Our target was calpastatin.

Target sequence: MTETDAHDARRGDPYALERFVEAQAPVYADVLAELHRGRKSSHWMWFVFPQITGLGGSPMAIRYAIASLAEARAYLDHPVLGTRLRECCEILLGLDGRTAEEIFCYPDVLKLRSSLTLFARASRLGDSVFDTLLAKYYDGKPDPQTLALIE

Starting binder: QPLTNEELLDAILDDVIERFNKENPGVGELTKKIKEEYKKAYKEAGKDKRPVDTNEVQEEFLKALKEAAAKQ

The predicted pose of the binder on its target:
């Protein structure tokens, strides 16, 4: 009887999305500044542009992996996280004269493609900012490894 | 808890290695060797005393890995 109440209380953040809010809080101003100047220089990729689980094996990759489309959708619907992700994407959309590799470098440029692919699939809109960025920076080609892991 | 500069450097280098090894099967011992050489040079240059520039490290280390792999 009381065991069920403990489960229900935990369901207020069923995907533990707070881990992203906490990781982003001390660095988000730096994230925006780096994106605006078109050059990432500090280390925040895992928790600002998260990927589907199964792509990376490091502790950071595992801690900040998104487990499913349902979690990705909850991320987009999150009042802080969804807002921040779209803000970052709008900055990238407004940049001119730089490739994704010039902005992010290897291997972060590959993580961006994977993250955009995930959130394009999680988006309810057929013409999402994530699809627009895939067109702008990746010739409209999603990450096939991400698509396979979602399915 | 924020990572120390040393922990951050390790994380960046391991991230590059993980992807590079996937794309170049059979280089695992080489990439380990180059990582240790890079870390030694990084410390000798005094770079460990300043905030880590992630893109600089990524670019320098990838170049070192590519050069080492080309010699095999």
């Amino acid at each position: 009887m009381t065991e069920t109440d403990a489960h229900d209380a935990r369901r207020g953040d069923p995907y533990a999305l707070e881990r992203f809010v906490e990781a982003q809080a001390p660095v988000y101003a730096d994230v925006l500044a780096e994106l605006h100047r078109g050059r990432k220089s500090s280390h925040w990729m895992w928790f600002v542009f998260p990927q589907i689980t199964g792509l990376g094996g490091s502790p950071m990759a595992i801690r900040y992996a998104i487990a499913s489309l349902a979690e990705a959708r909850a991320y987009l619907d999150h009042p802080v996280l969804g807002t921040r992700l779209r803000e970052c994407c709008e900055i990238l959309l407004g940049l001119d004269g730089r490739t994704a590799e010039e902005i992010f470098c290897y291997p972060d440029v590959l993580k961006l493609r994977s993250s955009l692919t995930l959130f394009a699939r999680a988006s309810r809109l057929g013409d999402s900012v994530f699809d627009t960025l895939l067109a702008k920076y990746y010739d409209g080609k999603p990450d096939p490894q991400t698509l396979a892991l979602i399915e | 808890q924020p990572l120390t500069n040393e922990e951050l450097l390790d994380a960046i280098l391991d991230d590059v290695i993980e992807r590079f090894n996937k794309e170049n099967p059979g280089v695992g011992e080489l990439t380990k060797k180059i990582k240790e050489e890079y870390k030694k040079a990084y410390k000798e240059a005094g770079k460990d005393k300043r905030p880590v520039d992630t893109n600089e490290v990524q670019e320098e280390f990838l170049k070192a890995l590519k050069e080492a792999a080309a010699k095999q």

Every structure and effect here was predicted by computation, and none was measured.

## Mutant 1: Val27Ile and Val52Ile

We begin in the binder's loops, where Val27 had no stable contact with the target and Val52 only brushed its Ser41. After Val27Ile and Val52Ile, the predicted affinity was higher, and this became the baseline. The isoleucines made no new contacts, so the interface offered no explanation, and we cannot say which mattered.

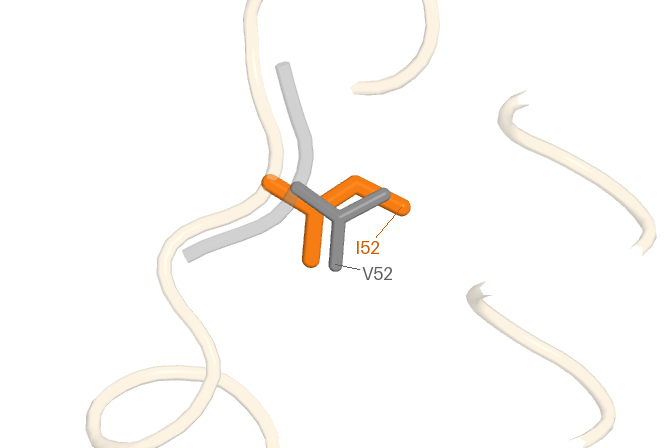
Val52Ile, with the old side chain in gray and the new in orange; target residues, blue in these close-ups, are too distant to appear here. Dashes in these pictures mark polar contacts in a single prediction; the discussion ignores those that don't recur across predictions.

## Mutant 2: Asp10Glu

Asp10, on the binder's first helix, had no lasting hold on the target. Versus the baseline, Asp10Glu was predicted to bind about equally well, and it was not kept. Glutamate made no steady contact either, so we had presumably just lengthened an acid outside the interface.

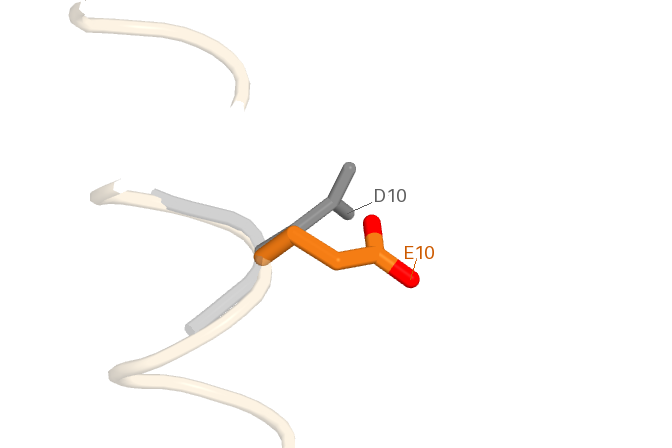
Asp10Glu, with no target residue near enough to draw.

## Mutant 3: Lys22Ile

Further along that helix, Lys22 hydrogen-bonded to the backbone of the target's Leu55. With Lys22Ile, the modelled grip on the target was worse, so lysine stayed. Isoleucine lost touch with the target, probably because it has neither lysine's reach nor a side-chain donor.

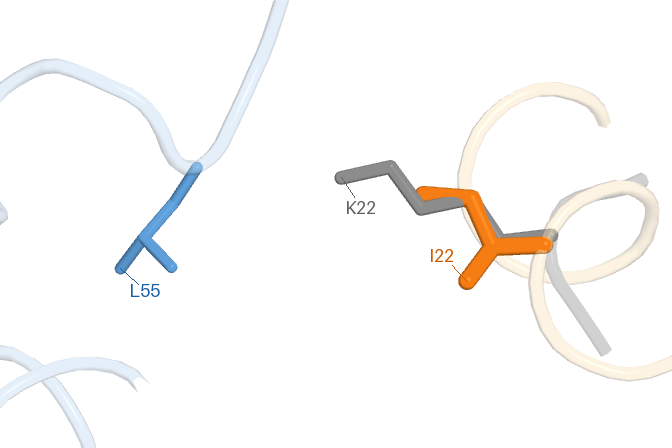
Lys22Ile beside the target's Leu55.

## Mutant 4: Glu18Val and Arg19Asn

Now consider two neighbors on the first helix. Glu18 lay against the target's Gly56 and hydrogen-bonded to the Gly57 backbone, while Arg19 rested on its Tyr106, Pro107 and Leu110. Glu18Val and Arg19Asn together sent predicted binding far down, and both were dropped.

Asn19 kept arginine's packing partners, but Val18 only grazed the glycine loop, and the binder's Glu23 lost its hydrogen bond to Tyr106. Poorer coverage of that loop was a plausible cause, though the pair did not isolate it.

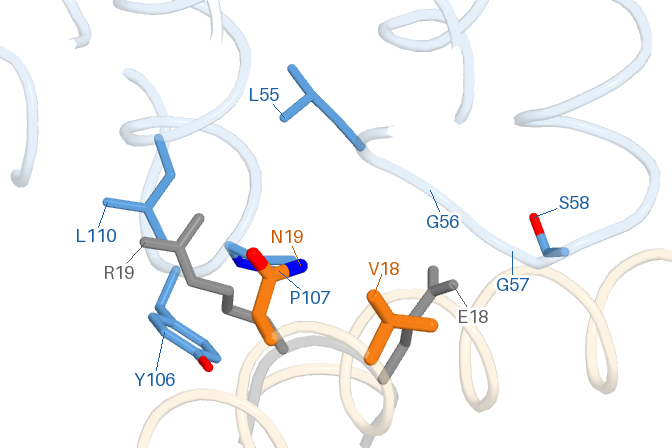
Glu18Val and Arg19Asn with the target's Leu55 to Ser58, Tyr106, Pro107 and Leu110.

## Mutant 5: Leu8Phe and Glu59Asp

Leu8, on the first helix, leaned on the target's His43, and Glu59, on the third, leaned on its Cys105. After Leu8Phe and Glu59Asp, the computed affinity was much lower, and the baseline stood.

Phe8 still met His43, but the binder's Ile12 no longer did, and Asp59 hardly reached Cys105. The ring may have displaced Ile12, the acid may have been too short, or both.

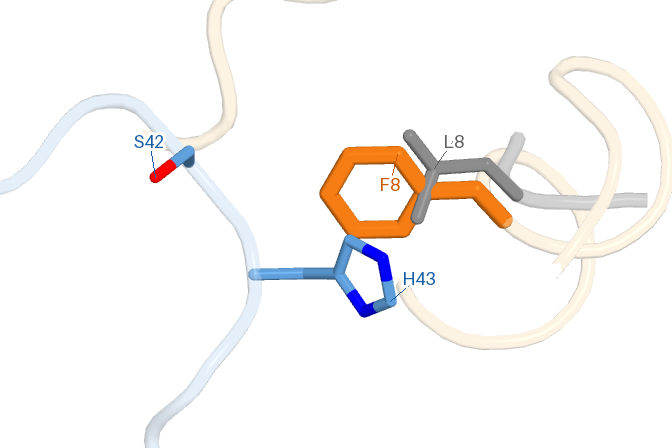
Leu8Phe next to the target's Ser42 and His43.

## Mutant 6: Ile12Asn and Glu23Ile

On the first helix, Ile12 sat against the target's His43, and Glu23 both packed against and hydrogen-bonded to its Tyr106. Versus the baseline, Ile12Asn with Glu23Ile was predicted to bind far worse and was set aside.

Asn12 actually hydrogen-bonded to His43 and touched Trp46, whereas Ile23 let go of the target. Perhaps the new polar contact could not repay the loss of a hydrophobic side chain at 12 and a tyrosine partner at 23.

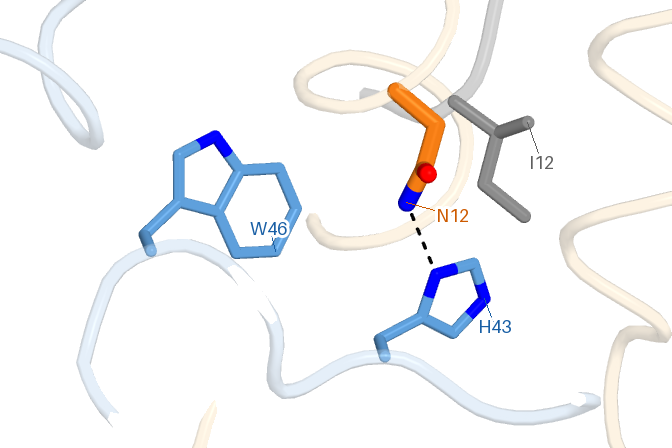
Ile12Asn with the target's His43 and Trp46.

## Mutant 7: Ile52Met and Asp53Ser

In the loop before the binder's third helix, Ile52 skimmed the target's Ser41, and Asp53 formed a salt bridge with its Arg39. With Ile52Met and Asp53Ser, the predicted grip was about the same, so we carry neither forward.

Both new residues merely brushed Ser41, and the binder's Asn55 lost its hydrogen bonds to the target backbone. Notice, though, that the binder's Glu59 took over the bridge to Arg39, which may have compensated.

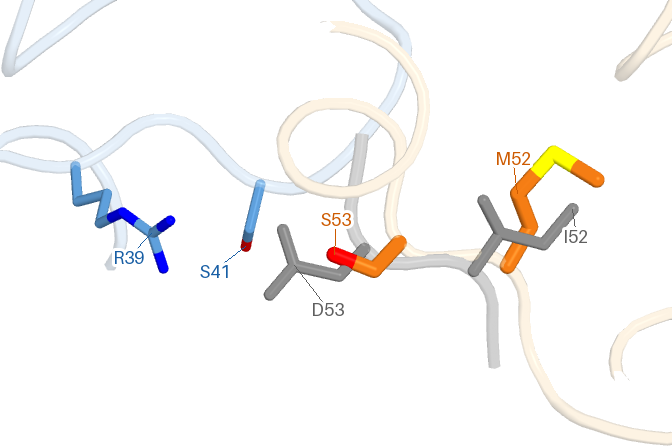
Ile52Met and Asp53Ser near the target's Arg39 and Ser41.

## Mutant 8: Gln58Leu

Gln58, on the third helix, lay against the target's Cys105 and hydrogen-bonded to its Asp108. Gln58Leu took computed binding sharply down from the baseline, and glutamine stayed.

Leucine, which cannot make that bond, only grazed Tyr106 and Pro107. Nearby, the binder's Asp53 lost its salt bridge, and Thr54 and Asn55 lost hydrogen bonds to the target backbone. Glutamine therefore seemed to position this whole stretch.

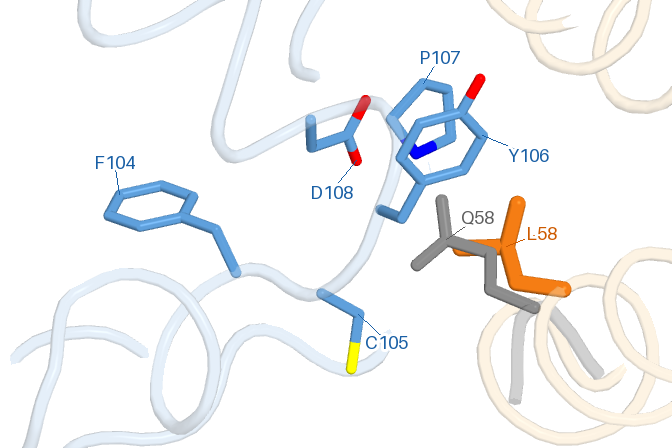
Gln58Leu facing the target's Phe104 to Asp108.

## Mutant 9: Glu18Ser

Back to Glu18, which lay on the target's Gly56 and bonded to the Gly57 backbone. After Glu18Ser alone, the predicted affinity was far lower, and the mutation was discarded.

Serine preserved the hydrogen bond but lost the packing on Gly56. Glycines leave their backbone exposed, and this loop apparently needed a side chain large enough to lie across it.

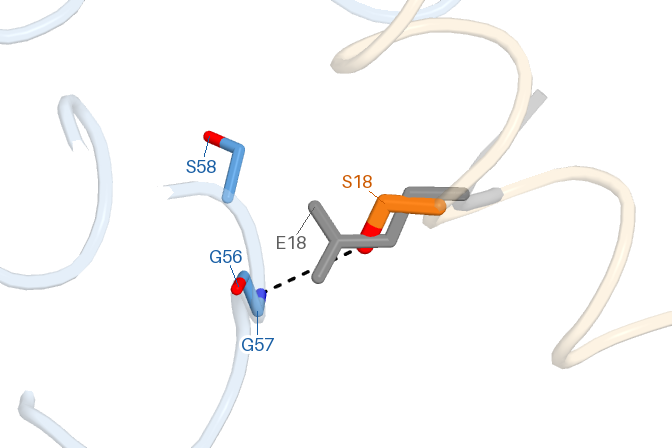
Glu18Ser with the target's Gly56, Gly57 and Ser58.

## Mutant 10: Ala11Val and Asp15Asn

On the first helix, Ala11 lightly touched the target's His43 and Trp46. Asp15 rested on Trp46 and formed a salt bridge with the target's Lys111, despite sitting near its like-charged Asp108. Versus the baseline, Ala11Val with Asp15Asn was expected to bind much worse, and neither was kept.

Val11 packed against Trp46, and Asn15 hydrogen-bonded to Asp108 and Lys111. But the salt bridge was gone, as were the binder's contacts from Ile12 to His43 and from Gln58 to Asp108. Those losses may have outweighed the relief of repulsion.

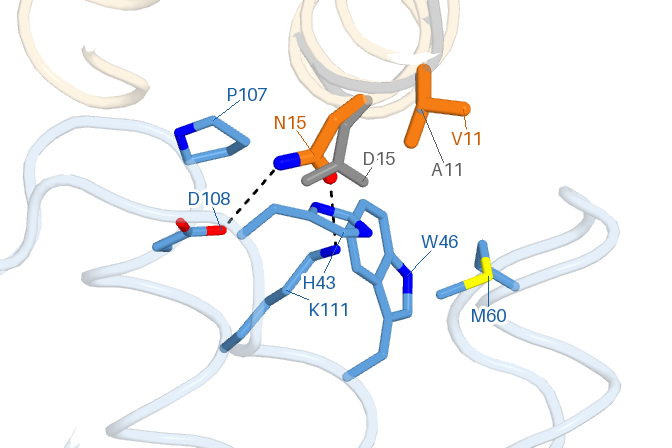
Ala11Val and Asp15Asn among the target's His43, Trp46, Pro107, Asp108 and Lys111.

## Mutant 11: Val16Trp

Val16, in the middle of the first helix, nestled against the target's Tyr106. With Val16Trp, the modelled grip was far worse, so valine remained. The prediction could not place this binder reliably, leaving no contacts to interpret. Most likely the indole was too bulky for the space.

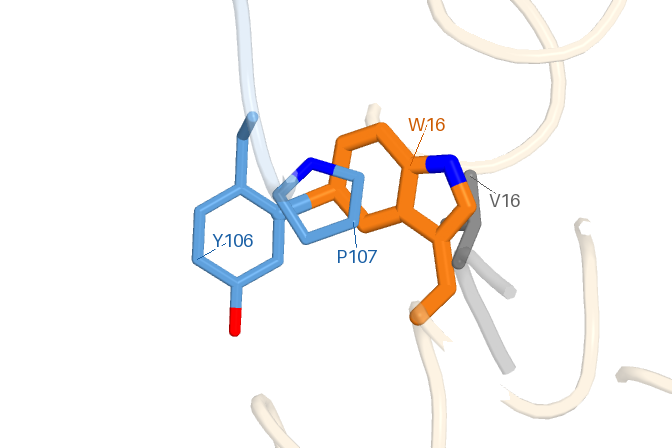
Val16Trp by the target's Tyr106 and Pro107.

## Mutant 12: Arg19Gln

Recall that the binder's Arg19 rested on the target's Tyr106, Pro107 and Leu110. Arg19Gln moved predicted binding up and gave us a new baseline.

Glutamine touched the same residues, so contacts alone did not explain the gain. A neutral side chain of middling length may suit this largely nonpolar patch. The shorter asparagine had been tried only alongside Glu18Val, so it was no clean comparison.

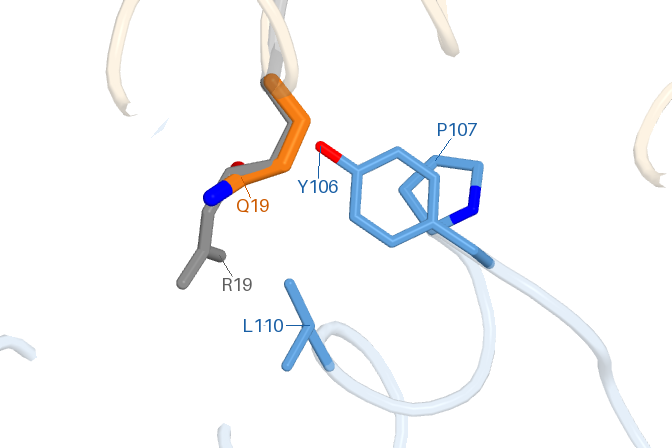
Arg19Gln against the target's Tyr106, Pro107 and Leu110.

## Mutant 13: Glu18Phe and Asp53Ala

Here the binder's Glu18 started on the target's glycine loop, and its Asp53 was paired with the target's Arg39. After Glu18Phe and Asp53Ala, the computed affinity was about the same, and the baseline was unchanged.

Phe18 spread over Leu55, Gly56 and Gly57, while Ala53 gave up the salt bridge, and the binder's Lys22 and Asn55 lost their bonds to the target backbone. Broad packing by the ring may have offset those losses.

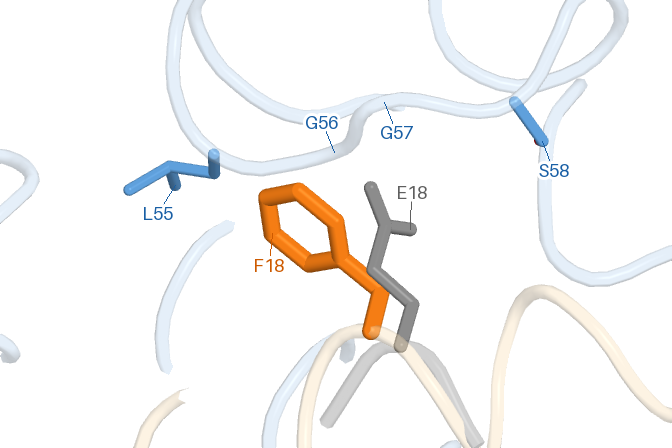
Glu18Phe alongside the target's Leu55 to Ser58.

## Mutant 14: Glu37Ala and Glu59Lys

Glu37, on the binder's second helix, had no steady target contact, while Glu59 lay on the target's Cys105. Versus the baseline, Glu37Ala with Glu59Lys was predicted to bind better, and both were carried forward.

Ala37 stayed off the interface, and Lys59 kept the Cys105 contact. The binder's Asn55 gained packing on Arg39 but lost its bond to the Ile103 backbone. Less negative charge may have helped near the target's Asp108, but neither mutation can claim the credit alone.

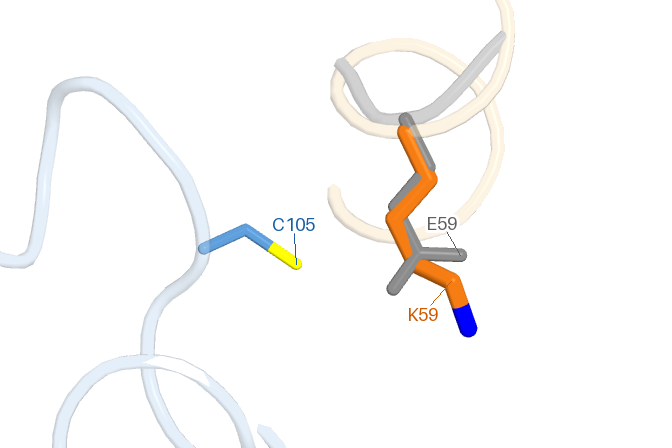
Glu59Lys beside the target's Cys105.

## Mutant 15: Glu18Lys and Asp53Asn

The baseline still had Glu18 on the target's Gly56 and Gly57, and Asp53 bridging to its Arg39. With Glu18Lys and Asp53Asn, the predicted grip was much worse, and we leave both behind.

Lys18 scarcely touched the loop, Asn53 lost the bridge, and the binder's Lys22 left Leu55 for the target's Gln145. Since other mutants had tolerated losing Asp53, position 18 was the likelier cause: length without packing seemed insufficient.

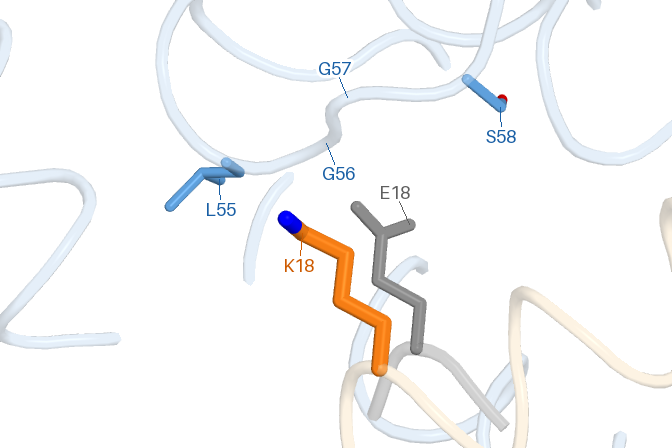
Glu18Lys near the target's Leu55 to Ser58.

## Mutant 16: Ile12Ser and Asp15Trp

On the first helix, Ile12 met the target's His43, and Asp15 met its Trp46 and Lys111. Ile12Ser and Asp15Trp brought predicted binding far below the baseline, and neither was kept.

No trustworthy bound arrangement emerged. Serine may have offered His43 too little surface, while tryptophan removed the charge facing Lys111 and may have crowded the site.

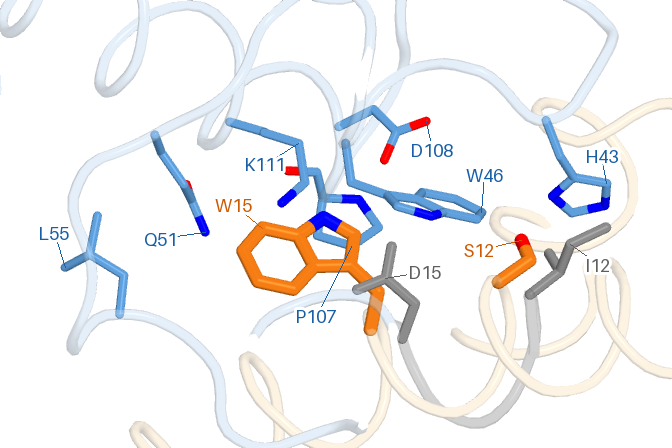
Ile12Ser and Asp15Trp with target residues including His43, Trp46, Asp108 and Lys111.

## What the target wants

The best design was mutant 14, carrying Arg19Gln, Val27Ile, Glu37Ala, Val52Ile and Glu59Lys. Its interface was modelled with confidence, and it was predicted to bind far better than the start.

Final binder: QPLTNEELLDAILDDVIEQFNKENPGIGELTKKIKEAYKKAYKEAGKDKRPIDTNEVQKEFLKALKEAAAKQ

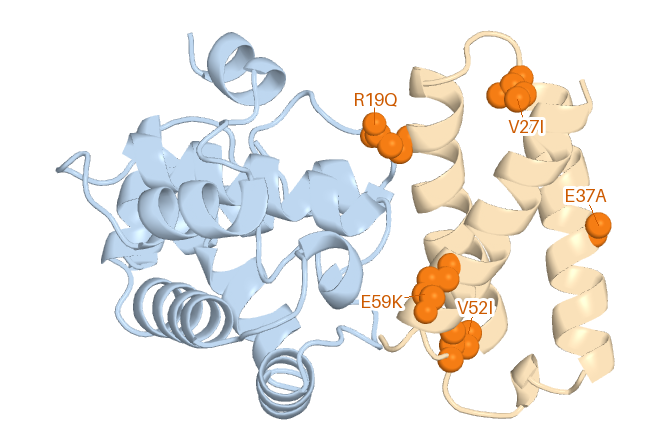
The final complex, with the target pale blue, the binder pale orange and the mutated side chains as orange spheres.

So what did the predictions favor? On the binder's first helix, they favored aliphatic Leu8 and Ile12 against the target's His43, and acidic Asp15 by its Trp46 and Lys111. Around the target's Tyr106, they favored compact Val16, neutral Gln19 and hydrogen-bonding Glu23. The glycine loop wanted a side chain at 18 that lay across it, glutamate or possibly phenylalanine, with Lys22 reaching the Leu55 backbone.

On the binder's third helix, Thr54 and Asn55 held the target's loop from Arg39 to His43, and Leu62 met Tyr106. The predictions favored polar Gln58 for the target's Asp108 and a long side chain at 59 for its Cys105, while the Asp53 salt bridge looked replaceable.

They argued against great bulk at 16, a small residue at 18, and aliphatic replacements at 22 or 58. More tentatively, since these came in pairs, they disfavored changing 8, 12, 15 or 23. The predicted gains all came with the main contacts left largely in place.